Our target is an Arm DNA-binding domain-containing protein from Bacillaceae, with this sequence: MASIQKRGKTYQFTVSHMVNGKSKPIRKGGFRTKKEAQIAAAEIESQLSKGLLPHLTPVPIDDYFDKWVRLYKTNISVTTRKHYEYTYKAIKEYFGSKPLQEITRHDYQMFINQFGSSRSKETVEKVNTHIRACVKDAMDEQIIHRDFTRNAVITYTVPAKKSEEKHLNYKV

We start from this 68-residue minibinder: SEEEKIEEKAEEWEKLLELIKYYKKKGDKKLFELYAEDLAMNLSWNQDSDNPRLRKIVKKFKKILAKQ

Structure prediction before any mutation:
Amino acid sequence: MASIQKRGKTYQFTVSHMVNGKSKPIRKGGFRTKKEAQIAAAEIESQLSKGLLPHLTPVPIDDYFDKWVRLYKTNISVTTRKHYEYTYKAIKEYFGSKPLQEITRHDYQMFINQFGSSRSKETVEKVNTHIRACVKDAMDEQIIHRDFTRNAVITYTVPAKKSEEKHLNYKV
Amino acid sequence: SEEEKIEEKAEEWEKLLELIKYYKKKGDKKLFELYAEDLAMNLSWNQDSDNPRLRKIVKKFKKILAKQ
């Protein structure tokens, strides 16, 4: 899959990569041997198959969400802006500055389960919708390649004040 | 229809109102604020509706918030 080229006294790899139908190959050089270039290329291919790269710089979810709102949600009412601020607070409290690249589907499902343990259905659905739109943008920008919000099971609870708890933590 | 969706949600909002009143009376500031914020968000997302049940819930909620 990877090709190796000699560049003077060093070697360079090229790993094929397609993003939205456009070729965006990953190249890195400066390897002293062909074998070292091949090993590095195999690591990149492994990361691509897991949806981790090509964007090598960690991108914190809280910062990305805030910037995404400021960039794309410019013609909204004060009330609607407060809706996004609510979602931002939920992200910050649970994930903090965790890089988008490190969040798995299991991590996201754990977030939904914990957030929903004390929230109404519509609130959990709206927060999920906001985060999914932001994650789609991160995929379009090639920051991540896999949608960690995909197929999340919405869970929520509105507990009765008097009874032993039976939570609606399966699906709605 | 949008009205049918409001009616389906109203039961949940009324439960939130009960929780808000309960925790206000108990003096549990954290849970009061958590459930009050949840209900406020729900009412805000549905604020364009003229549904009478929604309006009644909004009136009750404002009354709870106005008492210090």

Two binder helices meet the site. Helix 2 lies against the target's H83, Y86 and K89 and the stretch from S118 to K126, while helix 1 reaches the target's E122 and the segment from V158 to K161. Every structure and every verdict on binding here comes from computation, not experiment. Each mutant is made from the best design so far, which we call the template, and compared with it.

We begin with L34S, on helix 2, where the leucine rests against the target's S118 and R119. If the binder takes on this mutation, its engagement with the target will likely be severely impaired. The serine only grazes R119, and although the binder's S44 picks up packing against target H83, that seems poor compensation. A small polar side chain probably cannot cover the surface that leucine does.

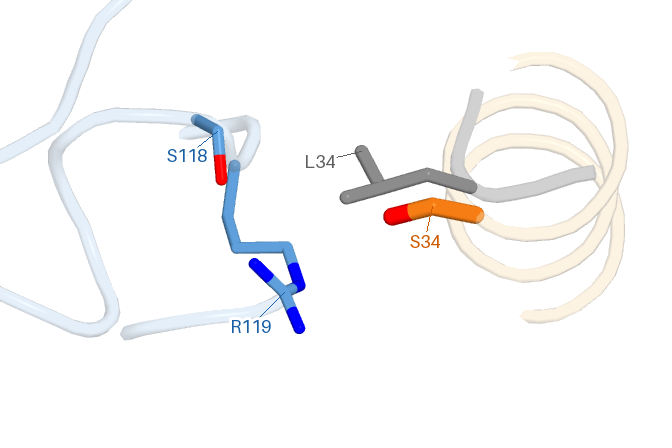
L34S beside target S118 and R119, with the old side chain in gray, the new one in orange and target residues in blue. Dashes in these pictures mark polar contacts in a single prediction; the text follows the consensus of the predictions, so the two can differ.

One turn along is D38S. The aspartate lies against target R119 and hydrogen bonds to S120, both side chain and backbone, and to T123. Carrying D38S, the design is probably a far weaker binder than the template. Serine keeps those hydrogen bond partners, but the pose shifts and the binder's L34 loses target R119. Perhaps the shorter side chain reaches them only by moving the binder, and it also gives up a negative charge near an arginine.

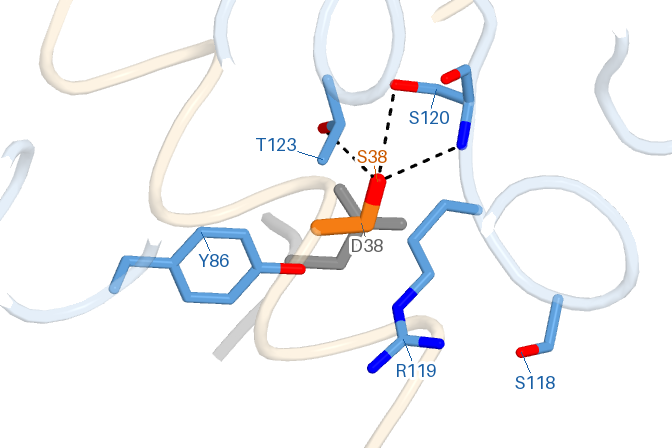
D38S with target Y86, S118, R119, S120 and T123.

On helix 1, K9H replaces a lysine that forms a salt bridge with the target's E122. Our model suggests that this hinders recognition of the target. Histidine hardly reaches E122. It is shorter than lysine and mostly uncharged at neutral pH, so the lost ion pair is the likely cause.

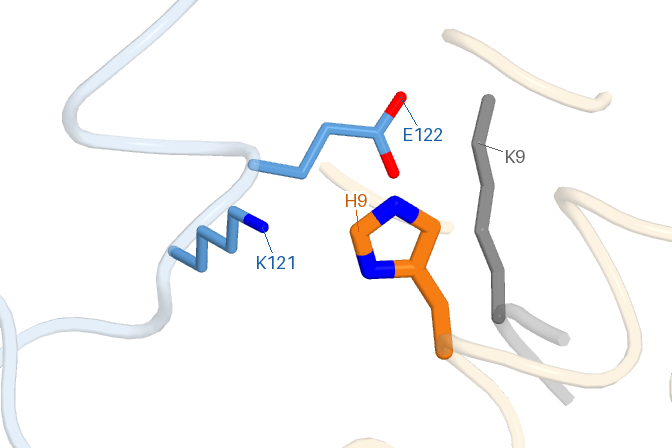
K9H with target K121 and E122.

Back on helix 2, M41Y changes a methionine that sits against target H83 and Y86. With tyrosine here, engagement will likely be impaired. The ring keeps both neighbours and adds target T123 and K126, but the pose moves. Among the losses are the salt bridge from binder E37 to target K89 and the hydrogen bond from binder W45 to target H83. A rigid ring may need room that flexible methionine does not.

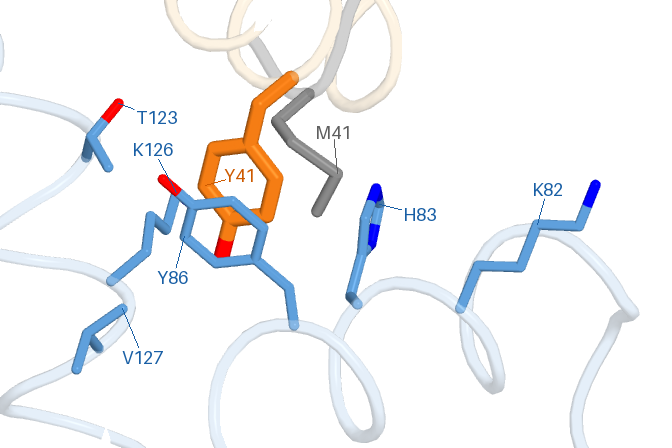
M41Y with target K82, H83, Y86, T123, K126 and V127.

In S44Y, the residue replaced is a serine hydrogen bonded to the target's H83. This mutant is probably a much weaker binder than the template. Tyrosine instead lies against target T79 and hydrogen bonds to it, while binder E37 loses its salt bridge to target K89. The long side chain seems to overshoot H83, and its new partner apparently does not make up the difference.

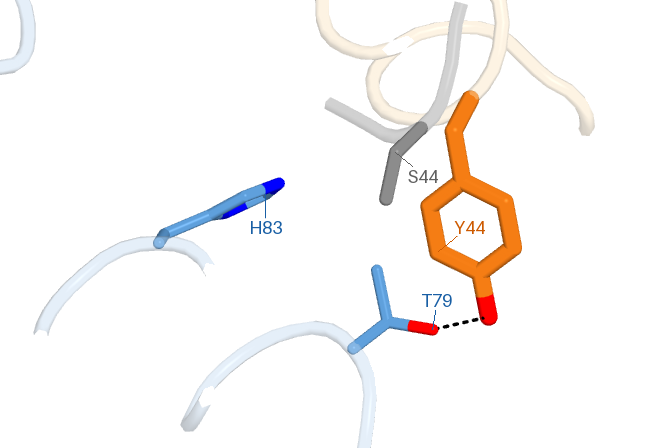
S44Y with target T79 and H83.

Y22H takes us to helix 1, where the tyrosine leans on target K161. Our model suggests that the mutation leaves recognition about the same. Histidine makes no lasting contact with the target, while the binder's K15 gains one with target P159. The tyrosine's contact may therefore be worth little, or be easily offset. We keep the template as it is.

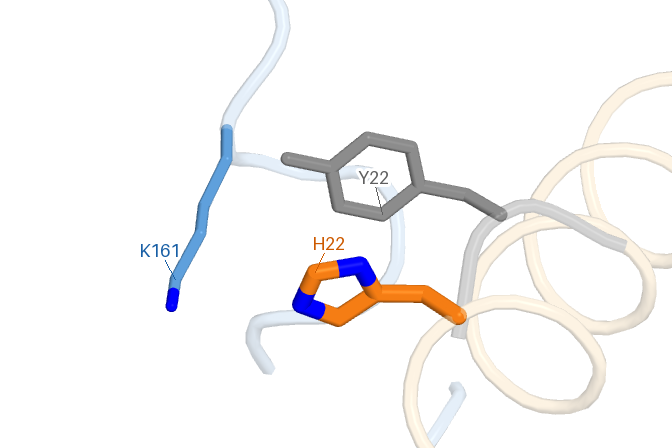
Y22H with target K161.

Now consider N42Q, on helix 2. The asparagine hydrogen bonds to target S120 and T123. If the binder takes on glutamine, its engagement will likely suffer. The new amide still bonds to S120, but it loses T123 and rests against E122. The functional group is unchanged, so the extra methylene probably puts it out of position to bridge the two hydroxyls.

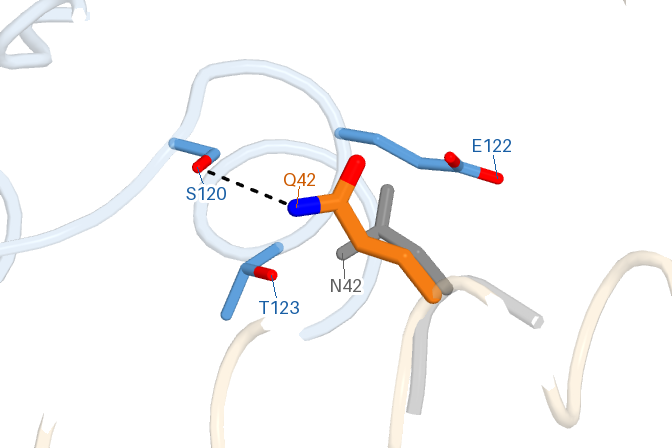
N42Q with target S120, E122 and T123.

L34A returns to the leucine that covers target S118 and R119. Carrying alanine, the binder is predicted to be far weaker than the template. The methyl group only brushes those residues, despite new contacts elsewhere with target T157 and P159. Since nonpolar alanine and polar serine both cost so much, the common cause appears to be lost side-chain bulk.

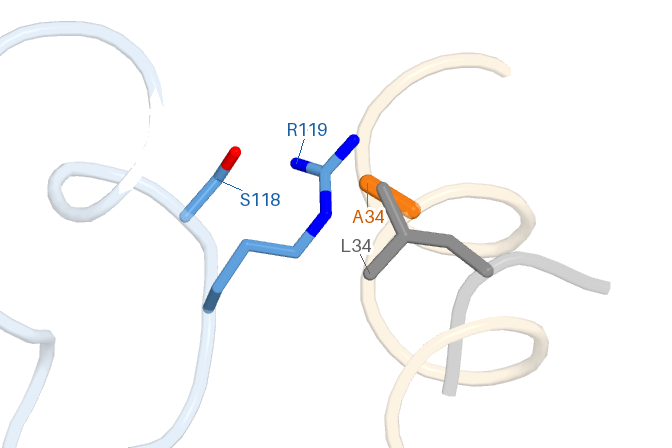
L34A with target S118 and R119.

With K9I we revisit the lysine paired with target E122. Our model suggests that isoleucine hinders recognition. It has no persistent contact with the target at all. Histidine and isoleucine differ greatly, yet both drop the salt bridge, which points to a need for length and positive charge.

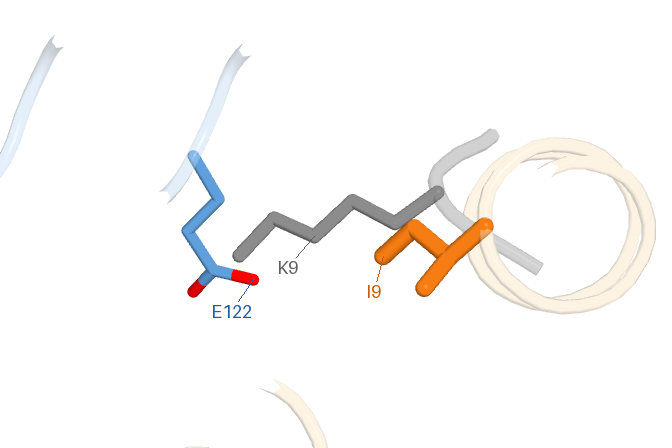
K9I with target E122.

D38I replaces the aspartate that touches target R119 and hydrogen bonds to S120 and T123. With this mutation, engagement will likely be badly impaired. The model cannot settle on a reliable pose, so we have no new contacts to interpret. Isoleucine's side chain cannot hydrogen bond, and, like serine, it lacks the charge. Together, the two mutants suggest that this spot depends on the carboxylate and its reach.

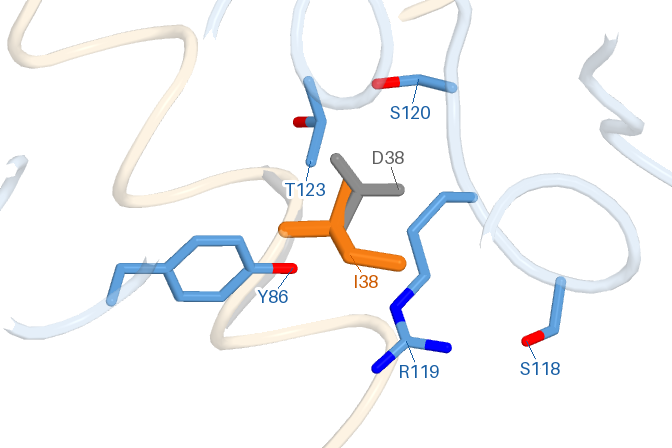
D38I, laid onto the template's pose, with target Y86, S118, R119, S120 and T123.

Next is W45F, on helix 2. The tryptophan hydrogen bonds to target H83 and lies against H83, E122, T123 and K126. Carrying W45F, the design is probably a stronger binder than the template. Phenylalanine stays against H83, E122 and K126, but gives up the hydrogen bond and T123, and binder L34 slips off target R119. Those losses do not explain an improvement, though the smaller ring may simply fit more comfortably. We carry W45F forward in a new template.

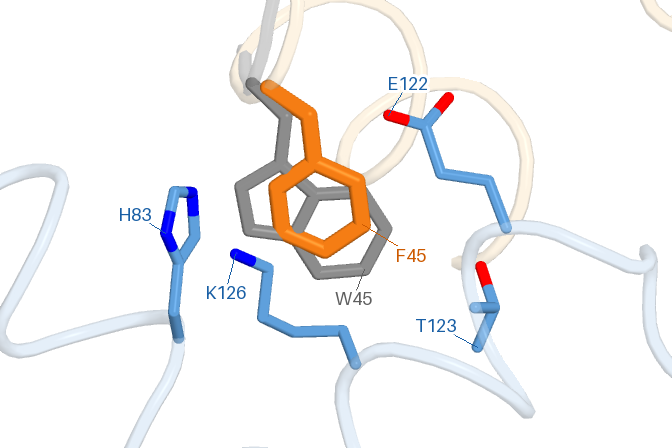
W45F with target H83, E122, T123 and K126.

A10V changes a helix 1 alanine that has no regular contact with the target. Our model suggests that it enhances recognition. Valine stays clear of the target too, but other residues of its helix gain contacts: E12 hydrogen bonds to the backbone of target K121, Y22 rests on target K161, and Y23 hydrogen bonds to target E164. The effect is presumably indirect, perhaps a small adjustment in how helix 1 sits. The template now holds both W45F and A10V.

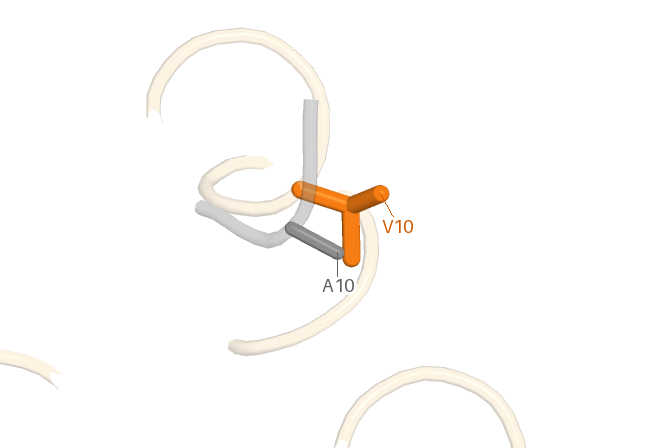
A10V, with no target residue near enough to be drawn.

In E37F, we replace the helix 2 glutamate that forms a salt bridge with target K89. If the binder takes on this mutation, its engagement will likely be impaired. Phenylalanine makes only glancing contact with target Y86, and binder L34, which touches target R119 in the current template, loses that contact. The mutant seems to trade an ion pair for very little aromatic packing.

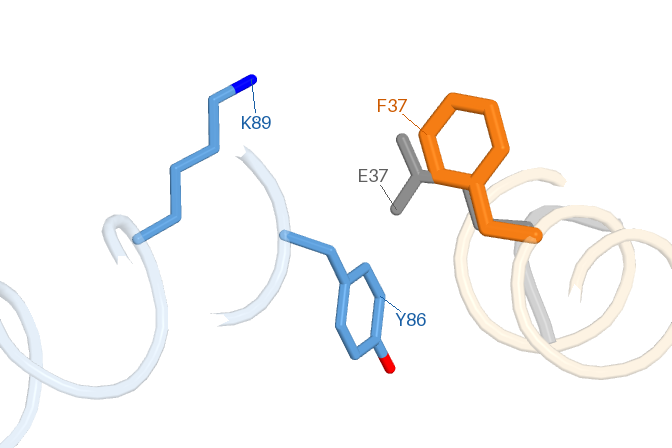
E37F with target Y86 and K89.

A40E, also on helix 2, changes an alanine that makes no sustained target contact. Carrying it, the design is probably much the same a binder as the template. Glutamate finds no partner on the target either, although binder E12 gains a contact with target Y156. The position appears to tolerate a larger, charged side chain without benefiting from it, and the template keeps its alanine.

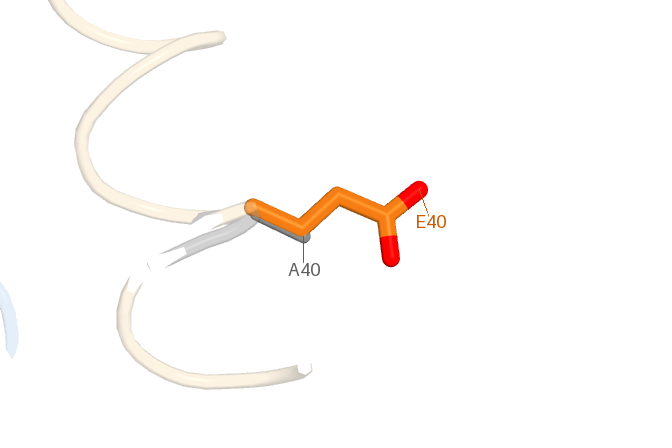
A40E, with no target residue near enough to be drawn.

N42Q now comes up on the updated template, where the asparagine still bridges target S120 and T123. Our model suggests that here it greatly hinders recognition. As before, glutamine keeps S120, loses T123 and lies against E122. This time helix 1 is disturbed as well: binder E12 loses target S120 and the K121 backbone, and binder L16 moves from target V158 to P159. That may explain the larger penalty, and both backgrounds favor the shorter amide.

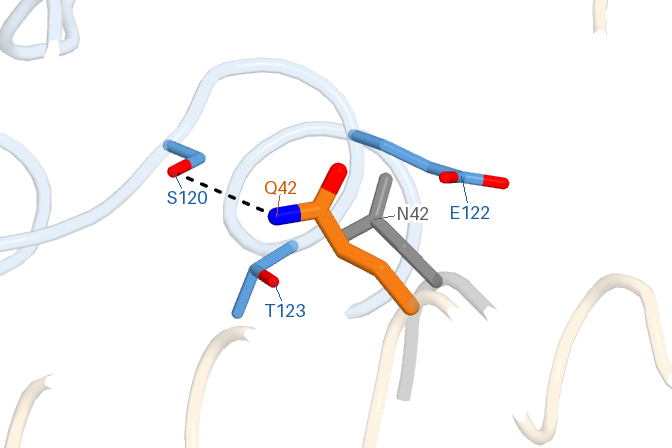
N42Q on the updated template, with target S120, E122 and T123.

Y35I replaces a helix 2 tyrosine that rests on the target's P159. With isoleucine, engagement will likely be sharply reduced. The contact with P159 survives, but binder E12 loses target V158, and binder Y23 leaves target E164 for the backbone of A160. The aromatic ring may help hold helix 1 in place, a job that a smaller, branched side chain could do less well.

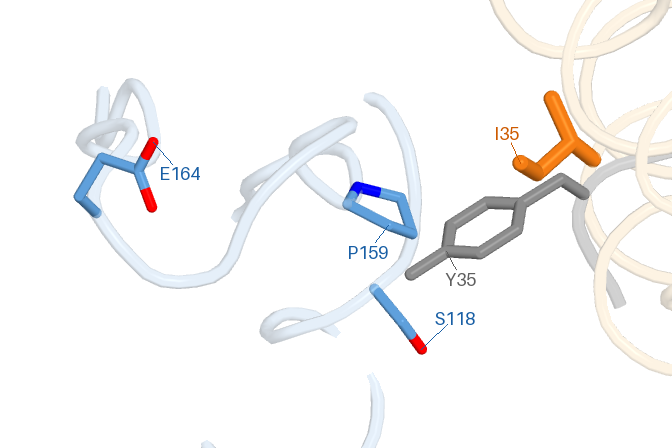
Y35I with target S118, P159 and E164.

The best design overall is thus the starting binder with A10V and W45F. It is predicted to bind far better than the start, with a confidently modelled interface. Here is its sequence: SEEEKIEEKVEEWEKLLELIKYYKKKGDKKLFELYAEDLAMNLSFNQDSDNPRLRKIVKKFKKILAKQ

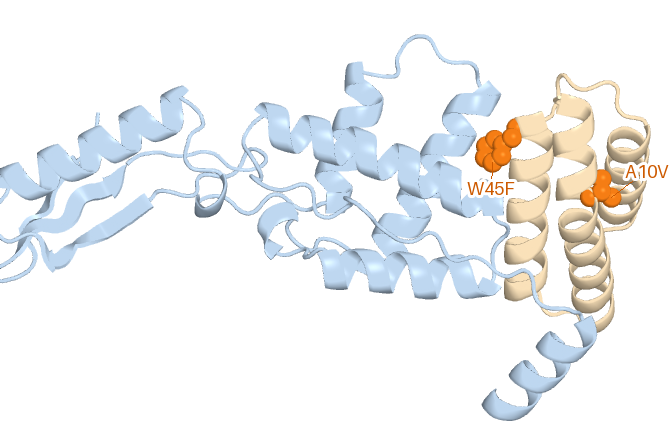
The final complex, with the target in pale blue, the binder in pale orange, and V10 and F45 as orange spheres.

So what does this target want from a binder? The predictions favor a precise polar core on helix 2, with D38 and N42 both hydrogen bonding to the target's S120 and T123. Around that core they favor a leucine's bulk at binder position 34 against target R119, an aromatic Y35 on target P159, and a flexible M41 against target H83 and Y86. Target H83 is also best served by a small hydrogen bonding serine at binder position 44 and by phenylalanine, rather than tryptophan, at 45.

They also favor keeping complementary charges, binder K9 with target E122 and binder E37 with target K89. Helix 1 follows the target's V158 to E165 segment, apparently helped from outside the interface by valine at position 10. Binder positions 22 and 40 look more forgiving, each on the evidence of a single mutation.

What the predictions advise against is shrinking L34, replacing D38 or Y35, lengthening N42, putting tyrosine at 41 or 44, and giving up either salt bridge. In these models, a side chain that touches more of the target helps little if it pulls its neighbours out of place.